# Side-chain changes in a nanobody against a YCII-related domain-containing protein

The target was a bacterial YCII-related domain-containing protein.

Target sequence: MKKQFVVFYFMKKEPEKIQKVVPSHVEYWKKRNLKKYMGGPFSDRSGGLITFEAENIEGATKIIMNDPFALENLIGNKWIKEWIVEHK

Starting nanobody, numbered sequentially along its chain: QVQLQESGGGLVQPGGSLRLSCTASESIIKNYAMGWYRQISGKERELVARINNIGFYTDYSDSVKGRFTITRDNTKNTVYLQMNSLKRGDTAVYYCNAKIYVDGKTKEIWGQGTQVTVSS

Co-folded model of the target and the binder:
């Protein structure tokens, strides 16, 4: 049974490099086309929230590791947690 | 015990071409970005090229842009580095690399390296 994961993250202070990588970041998540995916930046664009289904924490972590933001070392702090959705 | 296996290095004249190959397990190829690094004698390893696991995102060092191309063929569990217009300054040991997730931590794994020598 697949589980829901949430990734809460903040970006490093590299606004020019981040701006150049944003299109690739968006395209990565579109191409992954994960079930129950939602994602987007915070309103101040300091970071973002991404949710999706994965088999386990290891699987969720591998998915994040392939994000262009992660590959370019542009993510500062992040948290990955299994999210038990009680109401929707 | 070898998780990444490079091949395809050799001696080539300036202006020539080589294609390097890196074979890895299916689990590594399917789950992780793969990269090529090089070590020029007396210097630190430096990134040459990187490709994510789904193959659309690539990154190149400025010194090789337009001359080198990284690709992947997941059906052969292989990542390639096509090196064109080689220069004497490209002489180095080339290493395949992946950053993997094991036991709750990331770690880098490296191949044994393959020598590329550009000389007339």
């Amino acid at each position: 049974m697949k589980k829901q994961f949430v990734v809460f993250y903040f970006m490093k202070k590299e606004p020019e490099k981040i701006q150049k990588v944003v299109p690739s970041h968006v395209e990565y998540w579109k191409k992954r086309n994960l079930k129950k995916y939602m994602g987007g930046p915070f309103s101040d664009r300091s970071g973002g929230l991404i949710t999706f289904e994965a088999e386990n924490i290891e699987g969720a972590t591998k998915i994040i590791m392939n994000d262009p933001f992660a590959l370019e070392n542009l993510i500062g702090n992040k948290w990955i947690k299994e999210w038990i959705v009680e109401h929707k | 015990q070898v998780q990444l296996q490079e091949s395809g290095g050799g001696l080539v004249q300036p202006g020539g071409s080589l294609r390097l190959s890196c074979t890895a397990s299916e689990s590594i190829i399917k789950n992780y970005a793969m990269g090529w690094y090089r070590q020029i004698s007396g210097k630190e390893r430096e990134l040459v090229a990187r490709i994510n696991n789904i193959g659309f995102y690539t990154d190149y060092s400025d010194s090789v842009k337009g001359r080198f191309t990284i690709t992947r063929d997941n059906t052969k569990n292989t990542v390639y580095l096509q090196m064109n217009s080689l220069k004497r300054g490209d002489t180095a040991v080339y290493y395949c690399n992946a950053k993997i997730y094991v036991d709750g931590k990331t770690k880098e794994i490296w191949g044994q390296g393959t020598q590329v020598t550009v000389s007339s």

None of these binders was made or assayed, so all structures and binding effects are predictions.

## Binder loops around target Met65, Asn66 and Glu72

In round 1, the binder changes A33V and Y101F greatly decreased predicted affinity. Ala33, in CDR1, had made a backbone hydrogen bond to target Asn66 and rested against target Leu71. Tyr101, in CDR3, had lain across target Glu58, Thr61 and Met65. The variant could not be placed reliably, so crowding by valine and loss of the tyrosine hydroxyl were only possible explanations. Both changes were dropped.

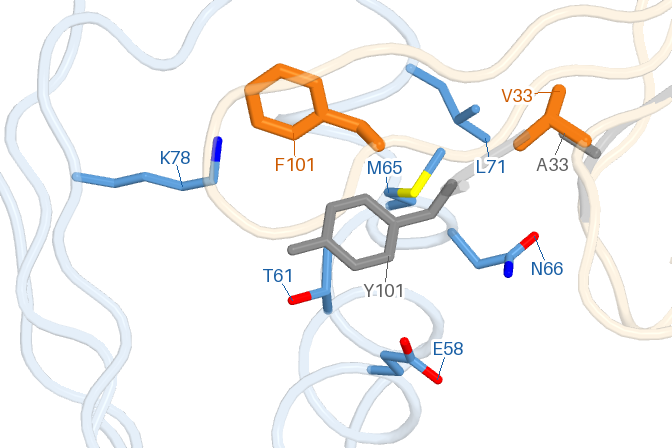
Y101F and A33V laid onto the starting pose, with old side chains gray, new ones orange and target residues, including Met65, Asn66 and Leu71, blue. Throughout, dashed lines are the polar contacts of just the one model drawn; some don't hold up in repeat predictions, and the text doesn't count them.

Bearing Y57V and Y101K in round 2, the binder was predicted to bind far less strongly. Tyr57, in CDR2, had touched target Ser24 and Pro68 and hydrogen-bonded to target Glu72, a bond that valine's side chain cannot make. With two aromatic rings removed together and no dependable model of the complex, neither change could be blamed alone.

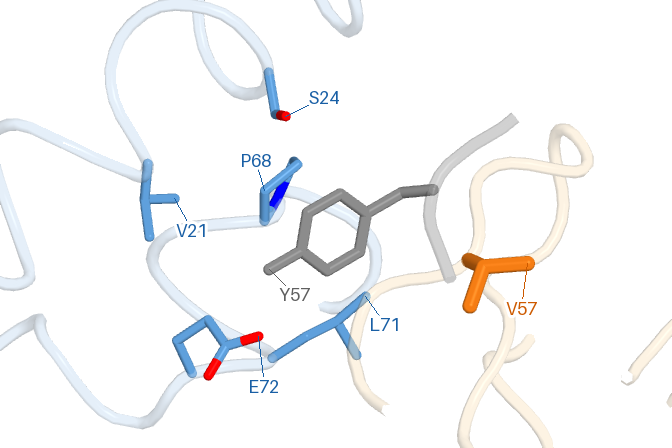
Y57V laid onto the starting pose beside target Ser24, Pro68 and Glu72.

The N52K and K99I variant of round 3, modelled with the target, seemed a much weaker binder. Binder Asn52 had only grazed target Tyr28, Asn66 and Leu71, and binder Lys99 had scarcely reached target Met65. Such light contacts did not explain the loss, and no trustworthy arrangement emerged for the new residues.

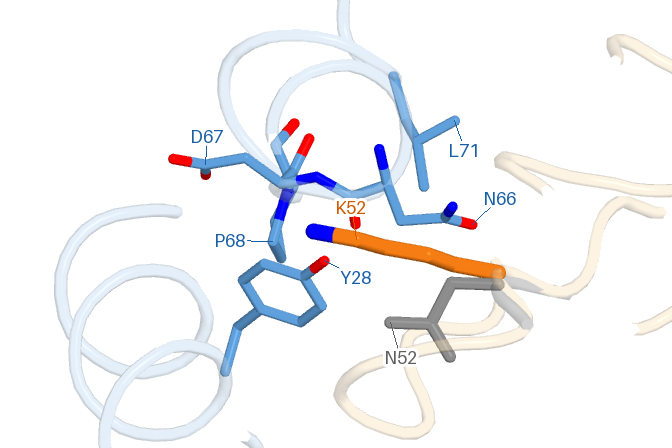
N52K laid onto the starting pose near target Tyr28, Asn66 and Leu71.

In round 4, A33G and I100T sharply lowered the binder's computed affinity. Glycine removed the methyl group that had met target Leu71 and may have loosened the backbone bonded to target Asn66. Binder Ile100 had merely brushed target Met65. The variant's placement was uncertain, and the starting design remained the running best.

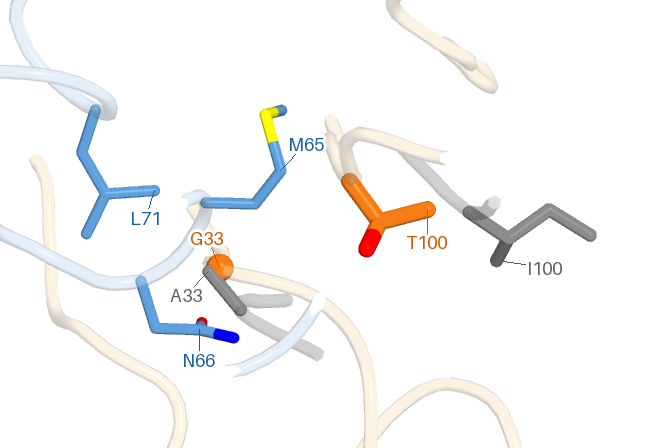
A33G and I100T with target Met65, Asn66 and Leu71.

With N53D and D59F in round 5, the binder was predicted to bind more strongly. Its Asp53 kept the asparagine's packing and backbone hydrogen bond with target Asn66, while adding a further hydrogen bond there and a salt bridge to target Arg32. Binder Asp59 had sat close to the similarly negative target Glu72, which the neutral Phe59 only skimmed. The new attraction, the relieved repulsion or both could have helped, and the pair entered the running best.

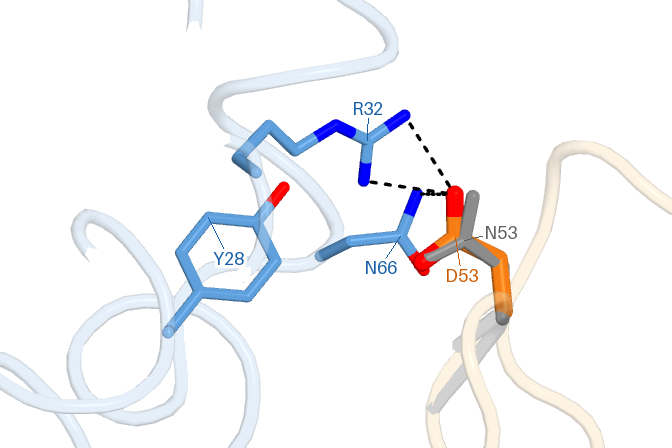
N53D with target Tyr28, Arg32 and Asn66.

## The target helices carrying Tyr28 and Lys62

Round 6's F56Y and Y101Q variant appeared to be a weaker binder when modelled. Binder Phe56 had spread over target Ser24, Glu27, Tyr28 and Lys31, whereas Tyr56 met only the lysine. Binder Gln101 still reached target Thr61 and Met65 but lost target Glu58. Thinner packing at either site plausibly accounted for the decline, and neither change was kept.

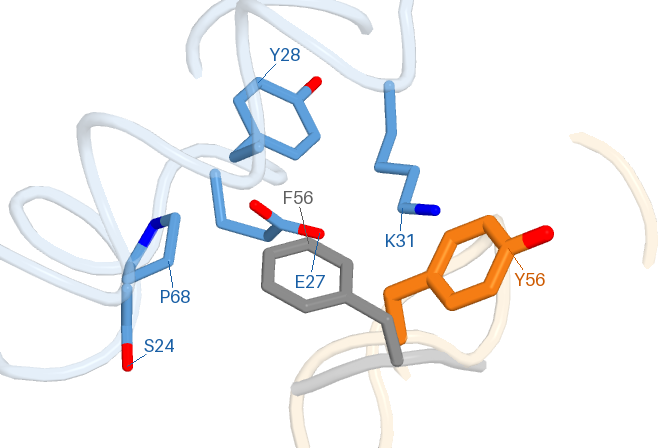
F56Y with target Ser24, Glu27, Tyr28 and Lys31.

In round 7, N31D and V102E increased the binder's predicted affinity. Like the asparagine before it, binder Asp31 leaned on target Lys62 and made a backbone hydrogen bond to target Asn66, but its charge added a salt bridge to that lysine. This seemed the likelier source of the gain, since binder position 102 had no lasting target contact before or after, although the changes were never separated. Both were carried forward.

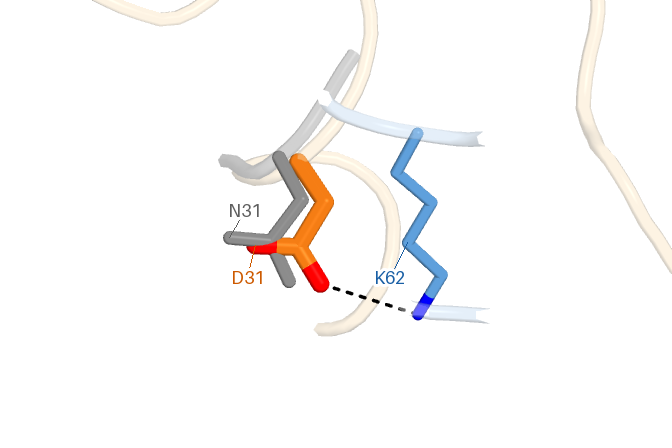
N31D beside target Lys62.

Carrying D31A and Y32E in round 8, the binder was expected to bind far more weakly. Alanine could not form the salt bridge to target Lys62, and glutamate replaced a ring that had lain against target Lys62 and Met65. Moving the negative charge one residue along apparently did not compensate, though the complex was too uncertain to show why.

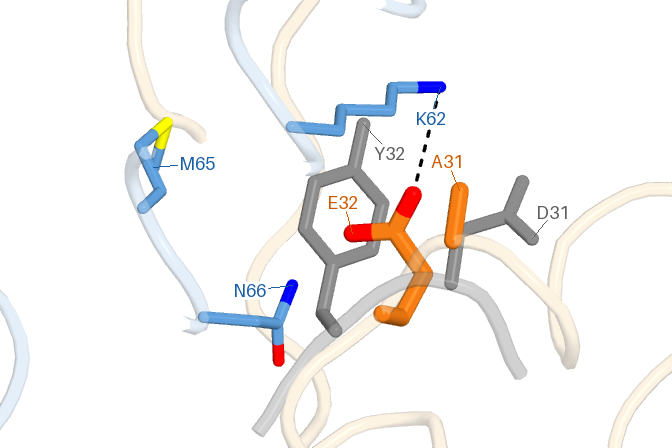
Y32E and D31A with target Lys62, Met65 and Asn66.

The R50K and F56M variant of round 9 was seemingly a stronger binder in the modelled complex. Binder Arg50 had by then lost its initial salt bridge to target Glu72. Lys50 restored it and kept the hydrogen bond to the backbone of target Leu71, while giving up packing on that leucine. Binder Met56 covered less than phenylalanine had, retaining target Glu27 and Tyr28. The recovered charge pair may have outweighed the lost packing, and this variant became the running best.

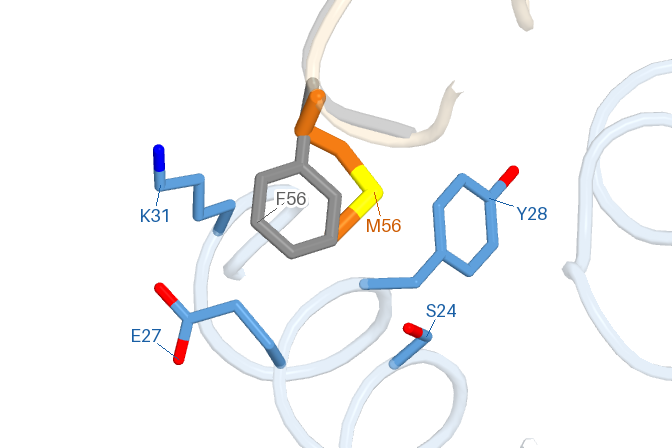
F56M with target Ser24, Glu27, Tyr28 and Lys31.

In round 10, D53N and M56T decreased the binder's computed affinity. Returning to asparagine cost the salt bridge with target Arg32 and the added hydrogen bond to target Asn66. The short, branched Thr56 touched target Lys31 instead of target Glu27 and Tyr28. Tyr56 had shown a similar retreat, which suggested that reaching those residues mattered, although the lost charge could equally have been responsible.

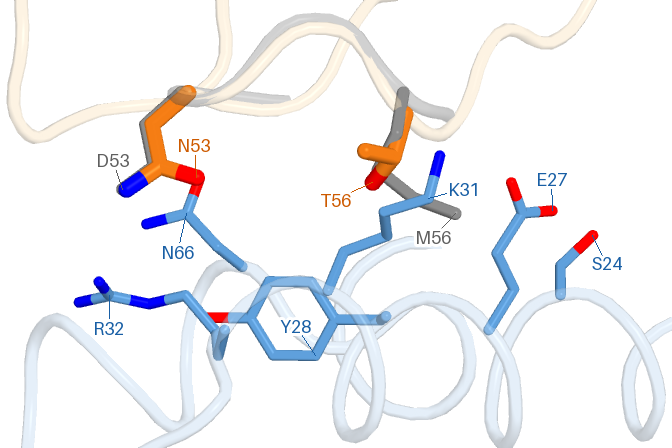
D53N and M56T with target Glu27, Tyr28, Lys31, Arg32 and Asn66.

## The binder's tyrosines and the CDR2 loop

Bearing I100T and Y101K in round 11, the binder was predicted to bind much less strongly. Its Thr100, like isoleucine, made only glancing contact. Lys101 stayed against target Thr61 and Met65 but left target Glu58 and brought a positive charge near target Lys78, probably an unfavorable pairing. The disturbance also reached CDR1, where Tyr32 came away from target Met65 and Ala33 from target Leu71.

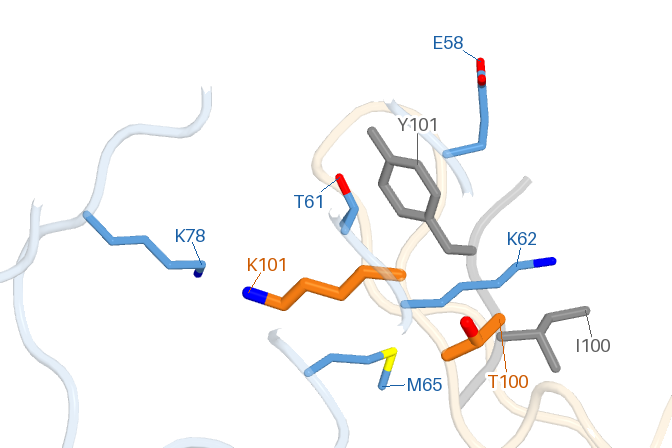
Y101K and I100T with target Glu58, Thr61, Met65 and Lys78.

Modelled in round 12, the D31E and Y57F variant looked a far weaker binder. Its Glu31 reproduced the aspartate's contacts. Phe57, lacking the hydroxyl, lost the hydrogen bond to target Glu72 and the packing on target Leu71 and Glu72. Binder Phe59 now met that glutamate, but binder Lys50 lost its salt bridge and Met56 left target Glu27 and Tyr28. The hydroxyl may have helped seat the whole loop, though an effect of the longer Glu31 could not be excluded.

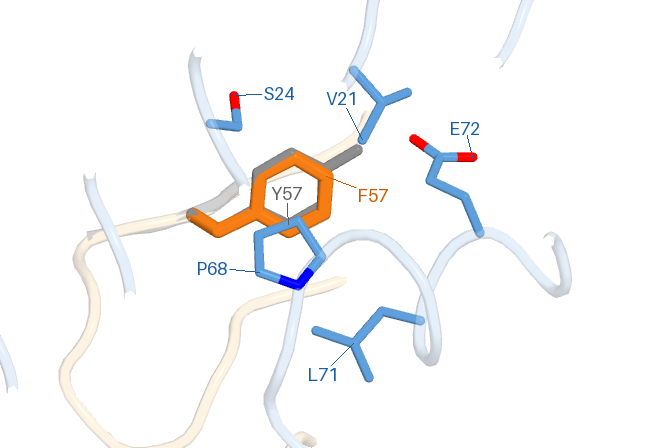
Y57F with target Ser24, Pro68, Leu71 and Glu72.

In round 13, N52Q and M56S greatly reduced predicted affinity. In the running best, Asn52 hydrogen-bonded to the backbone of target Asn66. Gln52 kept that bond and added packing on target Tyr28, Asn66 and Leu71, while the small Ser56 lost methionine's contacts and hardly reached target Lys31. Binder Ile54 left target Tyr28, and target Glu72 gained binder Phe59 but lost the Lys50 bridge and Tyr57 packing. Extra contact at one position thus did not mean a better fit overall.

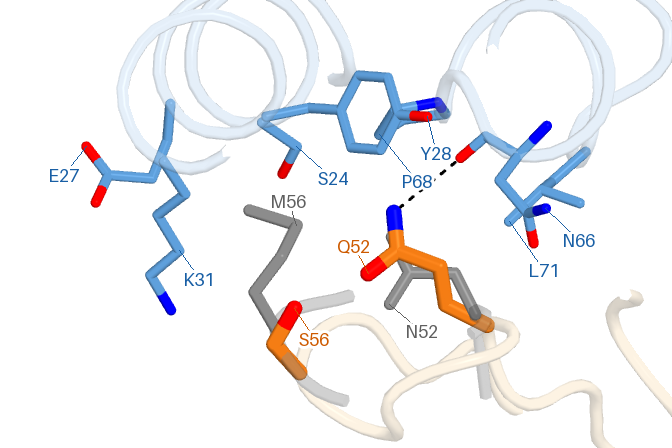
N52Q and M56S with target Glu27, Tyr28, Lys31, Asn66 and Leu71.

With Y32F and D53N in round 14, the binder was computed to bind far less strongly. Its Phe32 lay against target Lys62 and Met65 just as tyrosine had. Asn53 again gave up the bridge to target Arg32 and a hydrogen bond to target Asn66, and binder Asn52 lost its bond as well. Together with rounds 5 and 10, this pointed toward aspartate at position 53, without ruling out a role for the Tyr32 hydroxyl.

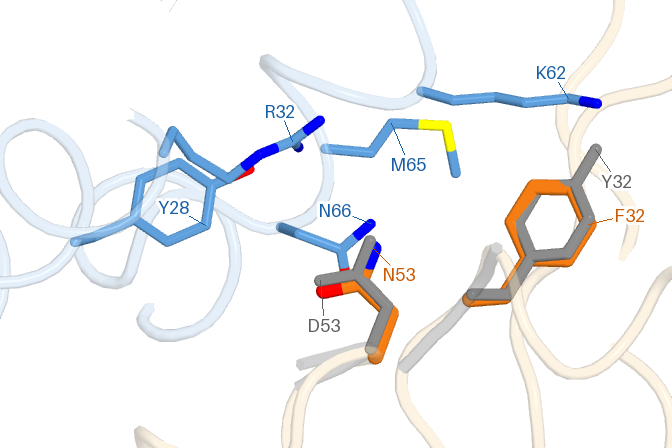
D53N and Y32F with target Arg32, Lys62, Met65 and Asn66.

The Y32H and N52H variant of round 15 seemed a much weaker binder in the model. Its His32 held target Lys62 but lost target Met65, and His52 exchanged the hydrogen bond to the backbone of target Asn66 for contact with target Tyr28. As with Gln52, binder Ile54 left that tyrosine and the Lys50 bridge broke, so a larger residue at position 52 may have displaced its neighbors.

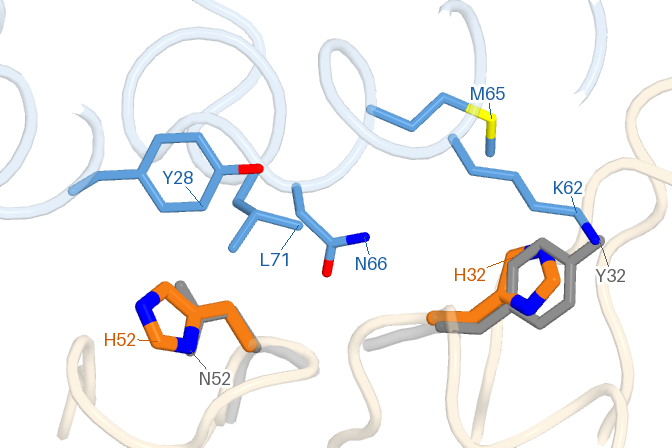
N52H and Y32H with target Tyr28, Lys62, Met65 and Asn66.

In round 16, D31E and Y57N caused a large fall in predicted affinity. Binder Glu31 kept the salt bridge to target Lys62 but no longer packed against it. Asn57 bonded to the backbone of target Ser24 and touched target Pro68, leaving target Leu71 and Glu72 to binder Phe59. As in round 12, the Lys50 bridge vanished and Met56 left target Tyr28, suggesting that a short polar residue could not replace the tyrosine either. Both rounds shared D31E, however.

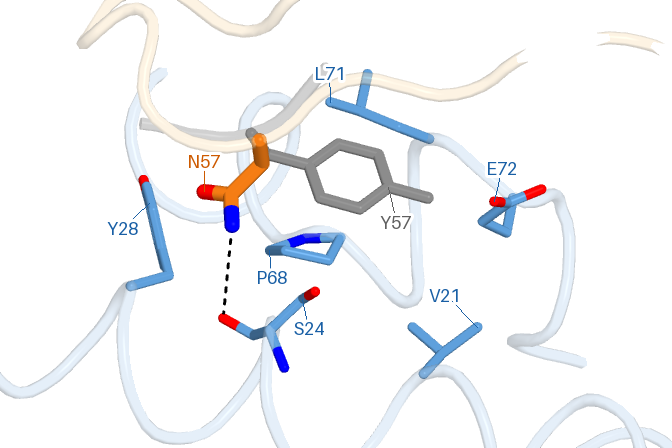
Y57N with target Ser24, Pro68, Leu71 and Glu72.

## The target surface from Glu58 to Met65

Bearing Y32Q and Y101L in round 17, the binder was expected to bind much more weakly. Its Leu101 touched the same target residues as tyrosine had. Gln32, however, only skirted target Lys62, Met65 and Asn66, and neighboring binder Asp31 stopped packing on the lysine. The Tyr32 ring may have offered a broad surface for the nonpolar parts of lysine and methionine, which a flexible amide could not supply.

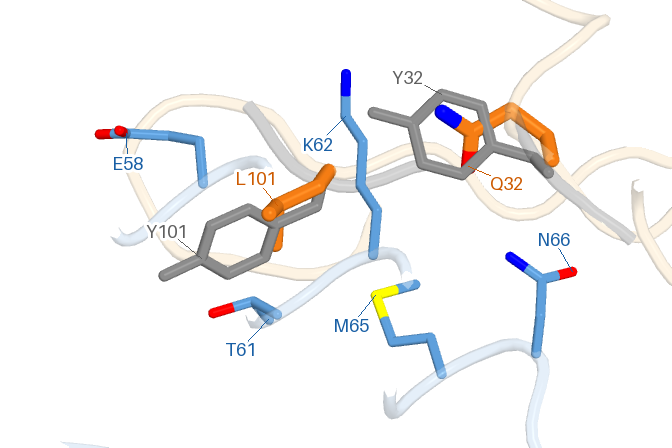
Y101L and Y32Q with target Glu58, Thr61, Lys62 and Met65.

Round 18's Y32Q and I54F variant, modelled in complex, appeared a far weaker binder. Gln32 again lost the ring's packing, and Asp31 again lost its packing on target Lys62, strengthening the inference from round 17. Binder Phe54 kept isoleucine's contact with target Tyr28 and added target Arg32. Other CDR2 residues gained packing on target Leu71 and Glu72, but the Lys50 bridge broke and Met56 left target Glu27.

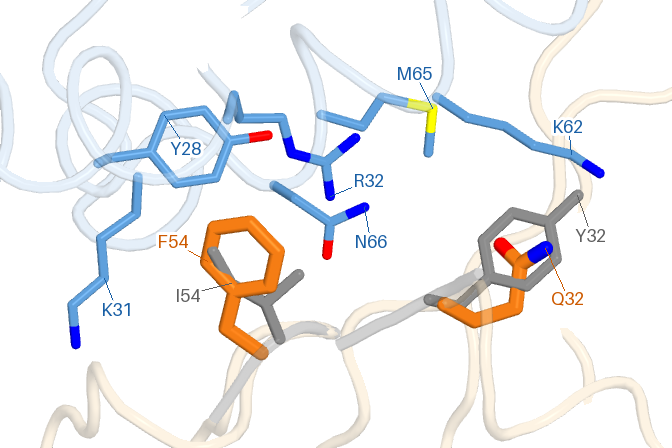
I54F and Y32Q with target Tyr28, Arg32, Lys62 and Met65.

In round 19, K99T and Y101R steeply decreased the binder's predicted affinity. Its Thr99, like lysine, only brushed target Met65. Arg101 retained target Thr61 and Met65 and formed a salt bridge with target Glu58, so the local contacts did not explain the result. Across the interface, binder Lys50 lost its bridge and Met56 lost target Tyr28, perhaps because the binder had shifted.

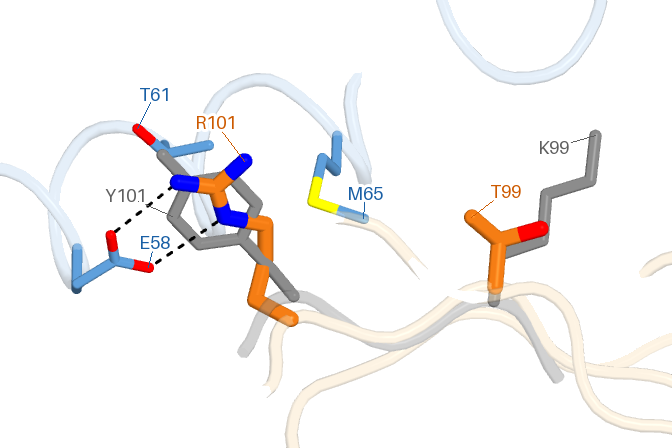
Y101R and K99T with target Glu58, Thr61 and Met65.

## The interface as a whole

The best design overall was the running best from round 9, carrying N31D, R50K, N53D, F56M, D59F and V102E. It was predicted to bind far better than the starting nanobody, and its interface was modelled with confidence.

Final sequence: QVQLQESGGGLVQPGGSLRLSCTASESIIKDYAMGWYRQISGKERELVAKINDIGMYTFYSDSVKGRFTITRDNTKNTVYLQMNSLKRGDTAVYYCNAKIYEDGKTKEIWGQGTQVTVSS

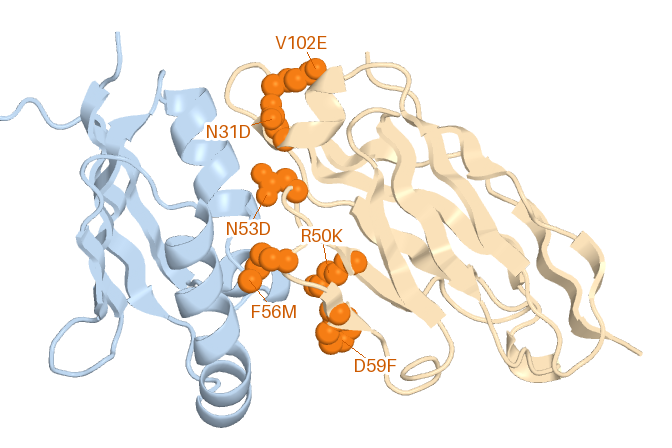
The final complex, with the target pale blue, the binder pale orange and side chains that differ from the start as orange spheres.

The predictions favored a binder whose charges complemented the target's: Asp31 opposite target Lys62, Asp53 opposite target Arg32, and Lys50 opposite target Glu72, with a neutral residue at nearby binder position 59. They also favored a web of hydrogen bonds to target Asn66 from binder Asp31, Ala33, Asn52 and Asp53. Compact side chains seemed to suit that region, since variants with larger residues at position 52, or with valine or glycine at 33, all fared poorly.

For packing, the predictions favored binder tyrosines at 32 and 101 over the helix carrying target Met65, and at 57, where the side chain could both cover target Pro68 and bond to target Glu72. Nonpolar Ile54 and Met56 supplied the contact with target Tyr28. The changes to avoid were replacing those tyrosines, even with phenylalanine, placing a positive charge at 101, removing the charge at 53, and shortening 56 to serine or threonine. Because every round changed two residues, each preference for a single position remained an inference.